# Substitutions in an antibody Fv against dynein light chain roadblock

The target was dynein light chain roadblock from Fornicata: MNDVEATIKRISTHPGVQGLLVLMDDGTVIRSTFDDEMTARYVKLVSSYTVLSRSAIRDIDPTNELNYVRIRSDKREIICIPEGKYFIIAVTSMDAEFKP

The starting Fv, with its heavy (HC) and light (LC) chains each numbered sequentially: VH: QVQLVESGGGVVRPGRSLRLSCAASGFRFDYSQMNWVRQAPGKGLEWVAYINFNGAVKYYRDSVKGRFTISRDDSKNTLYLQMNSLRTEDTAVYYCARLDPPYYYNGKRKPYKGVWGLGTTVTVSS VL: DIVMTQSPLSLSVTPGEPASISCRSSQSVVFDEDKTFLDWYLQKPGHSPQLLIYLASNRASGVPDRFSGSGSGTEYTLKISRVEAEDVGVYYCMQSLEPPRTFGQGTKLEIK

The two are predicted to dock like this:
Amino acid sequence: MNDVEATIKRISTHPGVQGLLVLMDDGTVIRSTFDDEMTARYVKLVSSYTVLSRSAIRDIDPTNELNYVRIRSDKREIICIPEGKYFIIAVTSMDAEFKP
Amino acid sequence: QVQLVESGGGVVRPGRSLRLSCAASGFRFDYSQMNWVRQAPGKGLEWVAYINFNGAVKYYRDSVKGRFTISRDDSKNTLYLQMNSLRTEDTAVYYCARLDPPYYYNGKRKPYKGVWGLGTTVTVSS
Amino acid sequence: DIVMTQSPLSLSVTPGEPASISCRSSQSVVFDEDKTFLDWYLQKPGHSPQLLIYLASNRASGVPDRFSGSGSGTEYTLKISRVEAEDVGVYYCMQSLEPPRTFGQGTKLEIK
């Protein structure tokens, strides 16, 4: 719990962060800066690609672990950070030098 | 506008099966965690089963484990409870419920918290 | 599973007098400094449960200000400053921090 709070505070204070979503590992939304429609979209999309990314890393090397997923698009980046029983999702501007 | 409607209850003898359905409307069912909660006559609320939004996580109370199966069909916005090998102690009103915690949203929008159906009655008797 | 324990299990109160209901959790239900995933429900006779208090201390829409919630960690309290006839029913605490969501045993409130 304390590690998650520290991560949330660090991300929230970064000037490039445009949105934040915190999920439990079962998909339960804990915190969101998005409306219901966008929250639903991020929950489903992030859950899908993060699970696949974790599996890919473990398939390549079973002793390795996923630290985060960063997806860069023309308009923004979406970063998903597994943190204990939680996933933290940050949406950042293209101009930001955000480090998860 | 937000609504949960249970159906499929009835009177059955011990050892028989029933399938409960819960139709959801007015909220995003497809990212909601869902629960079945029951209440025996004159008793308190008793959580029965849980399913997360994509069905990957399911939990059951010990007394129903192996007999009851929770499932969902997001294309129909419907939650199910398959109840096999019913016992007299399973007699209760069965509620479906969304019990996800509320979360903070800019402009302080109230999330869907504590949404319950009206319940469907299951009676198991000789 | 997180076990929720309520006390008392029954209350009989003279109208206009205060009432207090305790709820203890088997482990902390605190997520962060602003969020404690402890809710209170009222089930009036013949009805399904209705949300009273969420996040330990926030009144749900339409809930009178005579209802208040407090607590932290593993200890929580629902208070009614002046009990009215419409407050009759069974009160439940529930944790929503960890799946599955779990309930206290309930506290039946009656009018003397």

All structures and changes in binding described here came from computation, not measurement.

## Round 1: HC N52F and HC P101V

HC N52 hydrogen-bonded to the backbone of target D26, and HC P101 rested against target T28. Once both substitutions were made, the predicted interaction was severely undermined, and the start remained the running best.

The variant could not be placed reliably on the target, so no contacts explained the result, and neither substitution could be singled out.

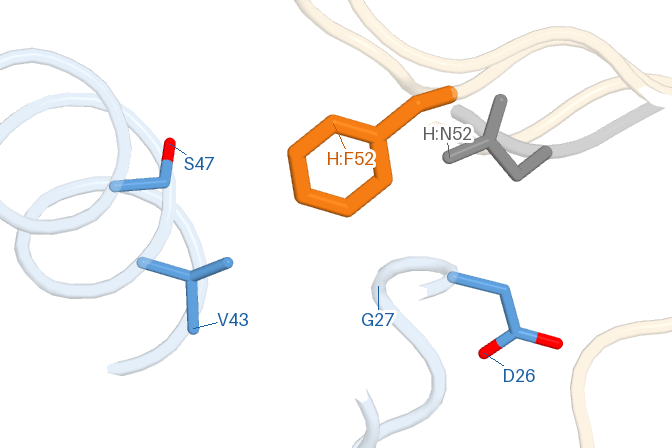
HC N52F beside target D26, G27, V43 and S47, with the old side chain gray, the new one orange and target residues blue. Throughout, dashed lines are the polar contacts of just the one model drawn; a bond that most other predictions lack is treated as absent in the text.

## Round 2: HC F53Q and HC Y105H

HC F53 lay against target D26, G27 and V43, and HC Y105 against target F34 and D35. With these substitutions, the modelled complex seemed more tightly bound, and both were carried forward.

HC Q53 hydrogen-bonded to the backbone of target G27. HC H105 touched target T33 and F34 and bonded to the latter's backbone. Pairing exposed backbone groups with polar side chains may have helped, though the credit could not be divided.

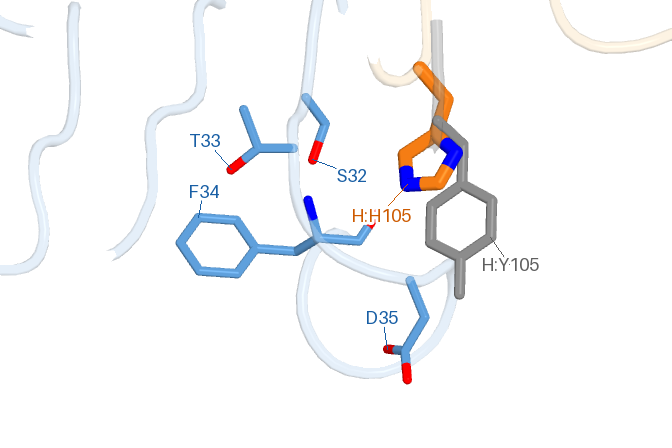
HC Y105H beside target S32, T33, F34 and D35.

## Round 3: HC P102L

HC P102, in CDR-H3, had no consistent target contact. Placed in the running best, leucine seemed highly unfavorable to predicted binding and was dropped.

It only grazed target V29, while HC P101 lost target T28 and HC Y103 lost target I30 and S32. Proline restricts the backbone, so it probably held its neighbors in position.

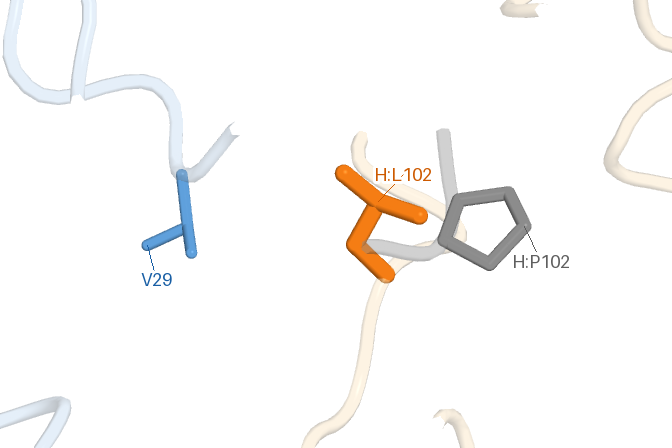
HC P102L beside target V29.

## Round 4: HC D30H and LC E98Y

HC D30 brushed target K44, and LC E98 formed a salt bridge with target K85. According to the prediction, the pair made the binder much worse at holding the target, and neither was kept.

HC H30 made no lasting contact, and LC Y98 lay against target K85 without pairing its charge. Removing acids near target lysines plausibly cost electrostatic attraction, at either site or both.

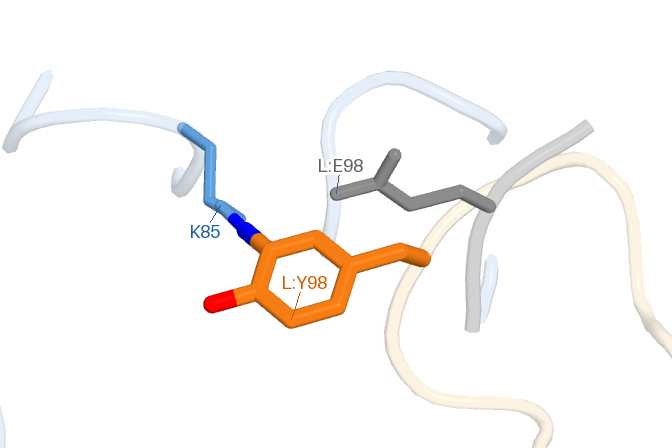
LC E98Y beside target K85.

## Round 5: HC H105L

HC H105 touched target T33 and F34 and hydrogen-bonded to the F34 backbone. As for leucine here, the binder ended up binding worse in the model, so histidine stayed.

HC L105 retained contact only with target F34. A purely nonpolar side chain cannot hydrogen-bond and probably suited this largely polar loop less well.

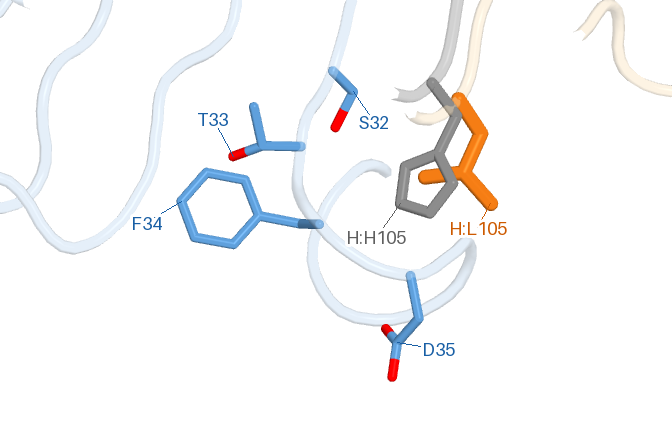
HC H105L beside target S32, T33, F34 and D35.

## Round 6: HC Y103I and HC N106I

HC Y103 covered target V29, I30 and S32 and hydrogen-bonded to target D36. HC N106 paired backbone to backbone with target S32. Note that these substitutions were expected to weaken the complex; they were discarded.

HC I103 touched target V29 and T39 but lacked the bond to D36. HC I106 kept its backbone bond and added contact with target R31. Losing the tyrosine's ring and hydroxyl was the likelier cause, though it was not isolated.

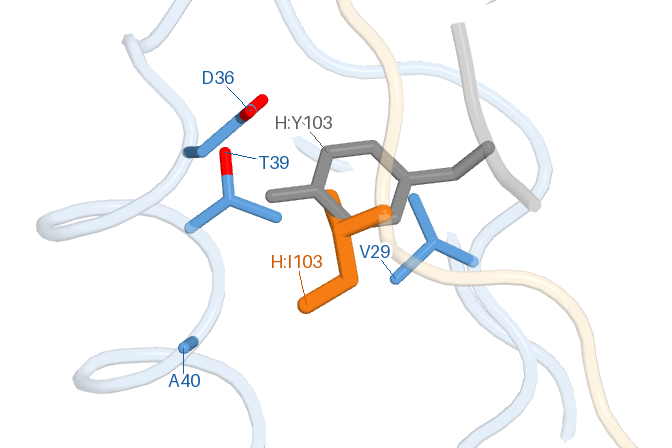
HC Y103I beside target V29, D36, T39 and A40, with the old binder laid onto the new pose.

## Round 7: HC Y31F and HC Q53R

HC Y31 met target E37 and A40 on a helix, and HC Q53 bonded to the backbone of target G27. Once the pair was introduced, the computed interaction was greatly undermined, and the running best stood.

No dependable binding geometry emerged, so the cause stayed open. The missing hydroxyl or a new positive charge near target K44 might have contributed.

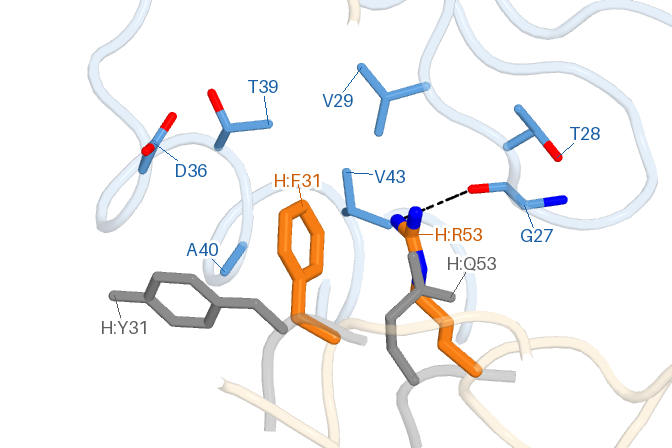
HC Q53R and HC Y31F beside target G27, T28, V29, D36, T39, A40 and V43.

## Round 8: LC P99H

LC P99, in CDR-L3, made no persistent contact with the target. With histidine there, the predicted complex seemed more tightly bound, and this variant became the running best.

LC H99 settled against target D26 and hydrogen-bonded to it. Histidine can donate a hydrogen bond to a carboxylate, which proline cannot, and that probably explained the gain.

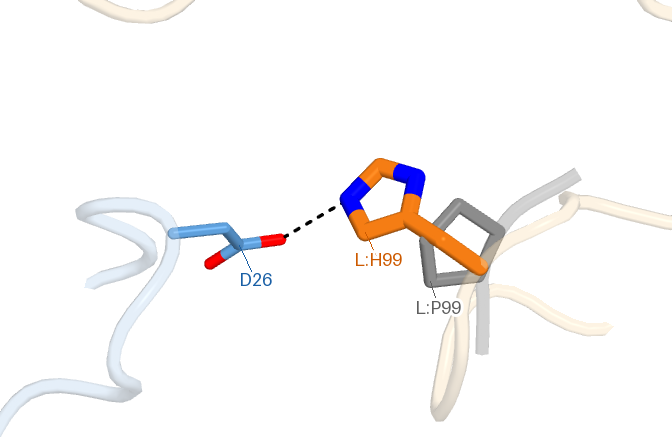
LC P99H beside target D26.

## Round 9: HC H105Y and HC K110T

HC H105 engaged target T33 and F34, and HC K110 formed a salt bridge with target D36. Placed in the running best, the pair seemed inconsequential for predicted binding and was not adopted.

HC Y105 traded the bond to the target F34 backbone for contact with target D35, while HC T110 scarcely reached target D36. Either both effects were small or they cancelled.

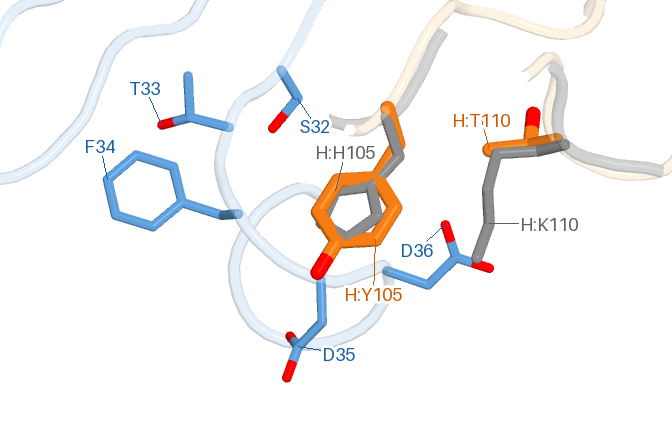
HC H105Y and HC K110T beside target S32 through D36.

## Round 10: HC H105Y and LC K35T

HC H105 still engaged target T33 and F34, while LC K35, in CDR-L1, leaned on target I30. According to the prediction, these substitutions made the binder better at holding the target, and both entered the running best.

HC Y105 spanned target T33, F34 and D35, and LC T35 skimmed target I30 and R31. Elsewhere, HC D30 gained a salt bridge with target K44. Removing a positive charge near target R31 may have helped, but LC K35T was never tested alone.

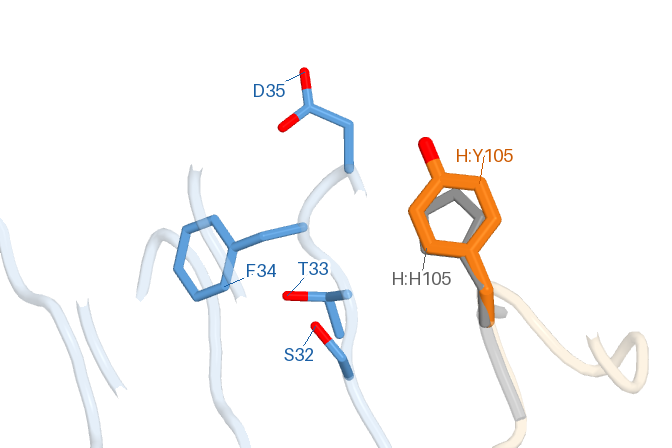
HC H105Y beside target S32, T33, F34 and D35.

## Round 11: HC D30E and HC N54W

HC D30 formed a salt bridge with target K44, and HC N54 hydrogen-bonded to that residue's backbone and to target S48. As for this pair, the modelled binder ended up binding about as well as before, and neither was retained.

HC E30 lost regular contact, whereas HC W54 spread over target G27, V43, K44 and S47. The broad ring may have compensated for the lost polar bonds.

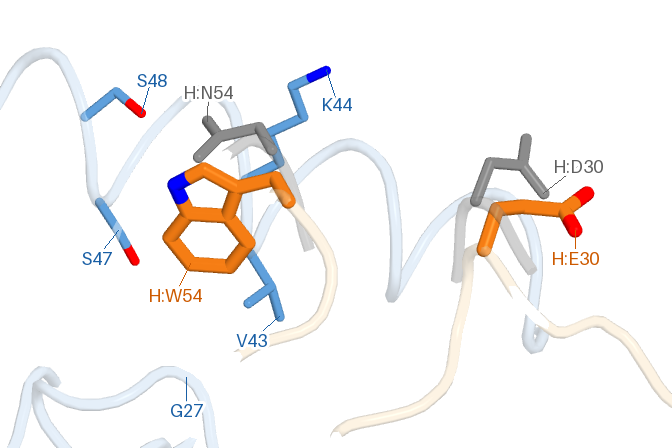
HC N54W and HC D30E beside target G27, V43, K44, S47 and S48.

## Round 12: HC K110R and LC F37R

HC K110 paired with target D36, and LC F37 sat on target M24, T28 and I30. Note that the two arginines were expected to weaken the complex; they were set aside.

HC R110 preserved the salt bridge, but LC R37 made only glancing contacts. Replacing an aromatic ring with a charge on this mostly nonpolar patch was the more plausible cause.

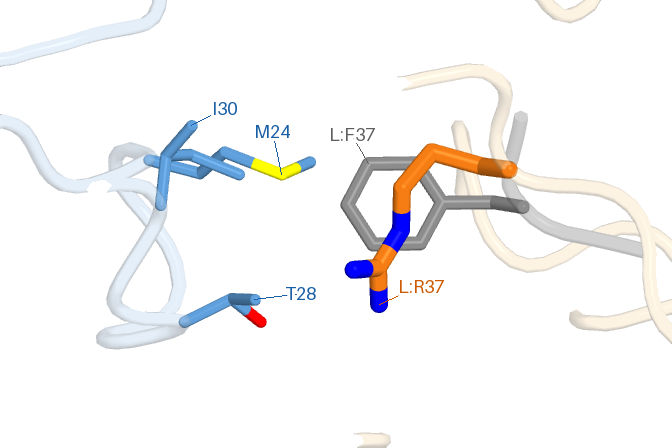
LC F37R beside target M24, T28 and I30.

## Round 13: HC A56L

HC A56, in CDR-H2, just reached target S47. Once leucine was introduced, the predicted interaction was preserved much as in the running best, which kept alanine.

HC L56 merely brushed target S48, suggesting a peripheral position where extra bulk buried little surface.

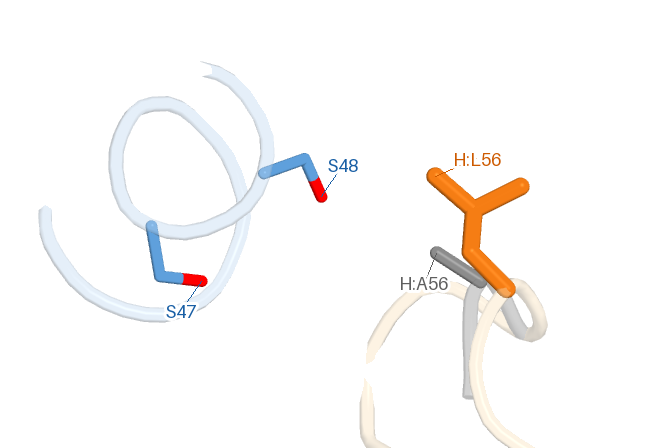
HC A56L beside target S47 and S48.

## Round 14: HC A56L and HC Y105R

HC A56 lightly touched target S47, and HC Y105 lay along target T33, F34 and D35. With both replaced, the computed complex seemed about as tightly bound, and the running best was unchanged.

HC L56 again grazed target S48. HC R105 contacted target F34 and D35 and hydrogen-bonded to the F34 backbone, so a long polar side chain could apparently stand in for the ring.

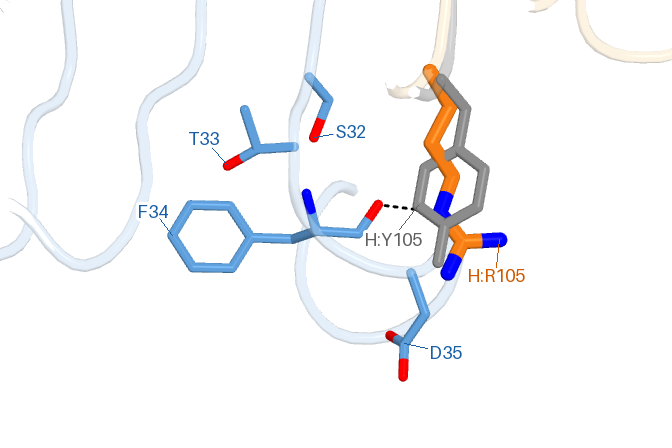
HC Y105R beside target S32, T33, F34 and D35.

## Round 15: HC Y104F and HC Y105S

HC Y104 touched target R31 and paired backbone to backbone with target I30 and S32. HC Y105 covered target T33 through D35. In the running best, these substitutions seemed inconsequential for predicted binding and were not kept.

HC F104 reproduced the tyrosine's contacts, while HC S105 only skimmed target S32 and F34. This stretch probably relied more on backbone pairing than on either tyrosine side chain.

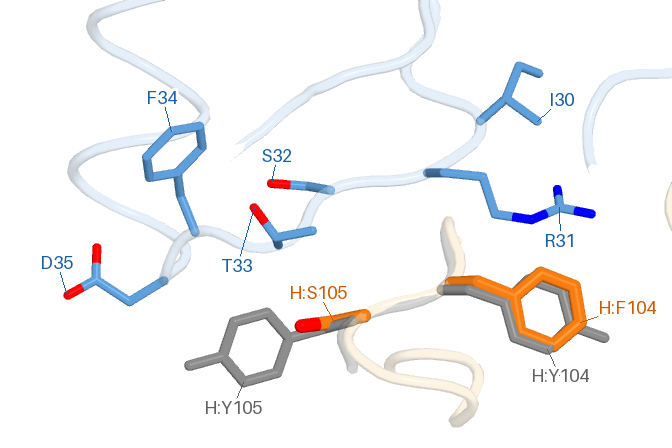
HC Y104F and HC Y105S beside target I30 through D35.

## Round 16: HC Y105N and LC D34G

HC Y105 covered target T33 through D35. LC D34 formed a salt bridge with target R31 but also sat near the negatively charged target E5. According to the prediction, the pair left the binder no better or worse at holding the target, and it was not adopted.

HC N105 hydrogen-bonded to the backbone of target S32 and F34, and LC G34 hardly met target R31. Removing the acid eliminated both an attraction and a repulsion, which may have balanced.

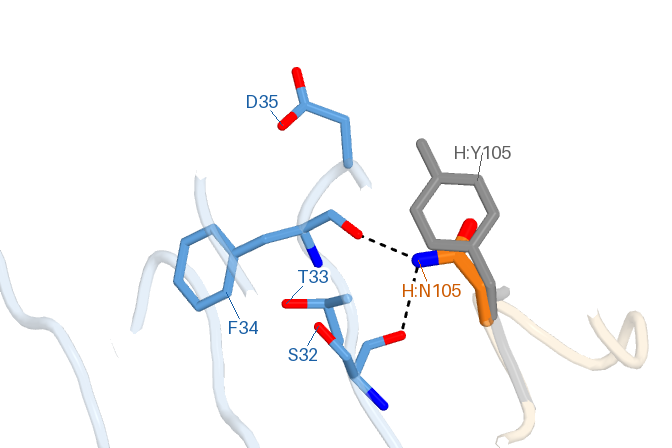
HC Y105N beside target S32, T33, F34 and D35.

## Round 17: HC Q53Y

HC Q53 bonded to the backbone of target G27 and touched target K44. As for tyrosine here, the binder ended up binding worse in the prediction, so glutamine stayed.

HC Y53 lay against target A40, V43 and K44 but lost the backbone bond. Aromatic contact apparently did not repay that loss, consistent with the phenylalanine replacement in round 2.

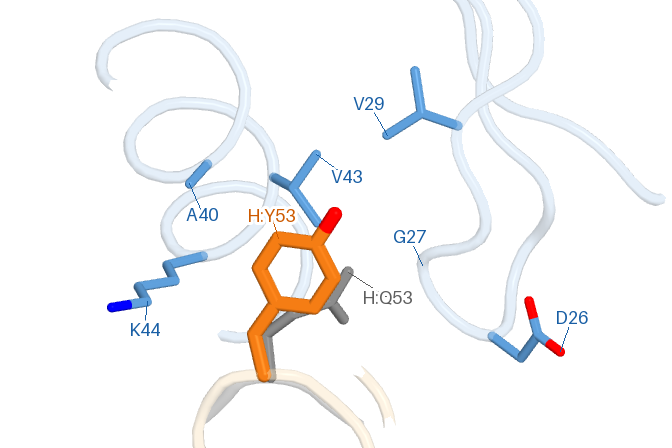
HC Q53Y beside target D26, G27, V29, A40, V43 and K44.

## Round 18: HC K110T

HC K110 formed a salt bridge with target D36. Note that threonine was expected to leave the strength of the complex essentially unchanged; lysine was retained.

HC T110 made only faint contact with target D36, while HC R28 gained a salt bridge with target E37. The original bridge was probably either worth little or offset by the new one.

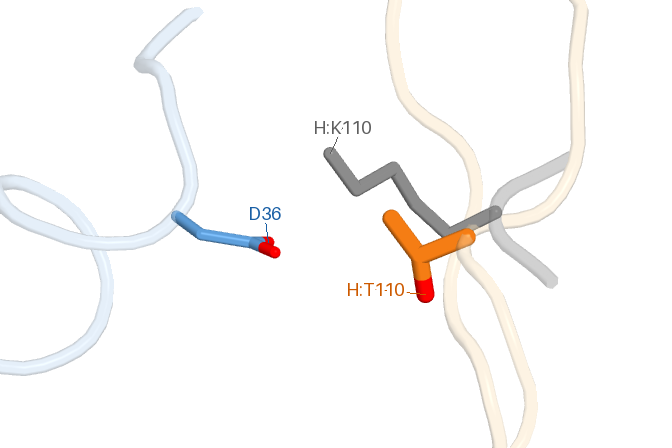
HC K110T beside target D36.

## The overall best design

The best design was the one from round 10: VH: QVQLVESGGGVVRPGRSLRLSCAASGFRFDYSQMNWVRQAPGKGLEWVAYINQNGAVKYYRDSVKGRFTISRDDSKNTLYLQMNSLRTEDTAVYYCARLDPPYYYNGKRKPYKGVWGLGTTVTVSS VL: DIVMTQSPLSLSVTPGEPASISCRSSQSVVFDEDTTFLDWYLQKPGHSPQLLIYLASNRASGVPDRFSGSGSGTEYTLKISRVEAEDVGVYYCMQSLEHPRTFGQGTKLEIK

It carried HC F53Q, LC K35T and LC P99H, with HC position 105 back at tyrosine. It was predicted to bind far better than the start, and its interface was modelled with confidence.

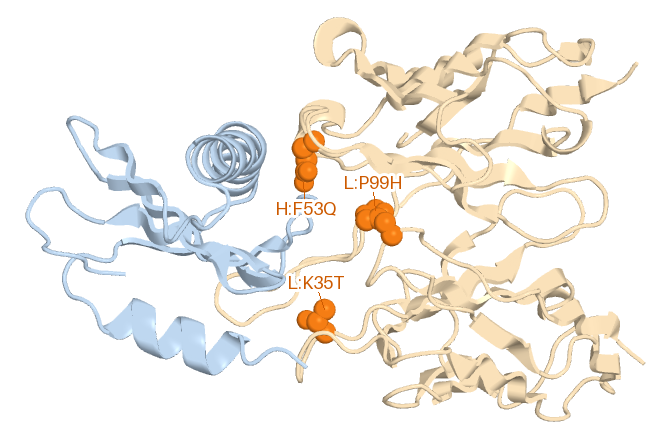
The whole final complex, with the target pale blue, the binder pale orange and side chains that differ from the start as orange spheres.

## What this target wants from a binder

The predictions favored hydrogen-bonding side chains around the target's D26 to T28 loop, especially glutamine at HC 53 and histidine at LC 99. They favored aromatic rings at HC 103 and LC 37, over the mostly nonpolar surface around target M24, V29 and I30. In CDR-H3, HC Y104 supplied backbone pairing, and HC P102 probably maintained the loop's shape. The best design also kept acids at HC 30 and LC 98, facing target K44 and K85, and had a neutral threonine at LC 35.

HC 105 accepted several polar side chains, and HC 56 and HC 110 tolerated the single substitutions tried. The predictions argued against leucine at HC 102 or HC 105 and tyrosine at HC 53. Less certainly, because these changes came in pairs, they argued against removing the HC 103 ring, placing a charge at LC 37, replacing both acids, or combining HC N52F with HC P101V or HC Y31F with HC Q53R.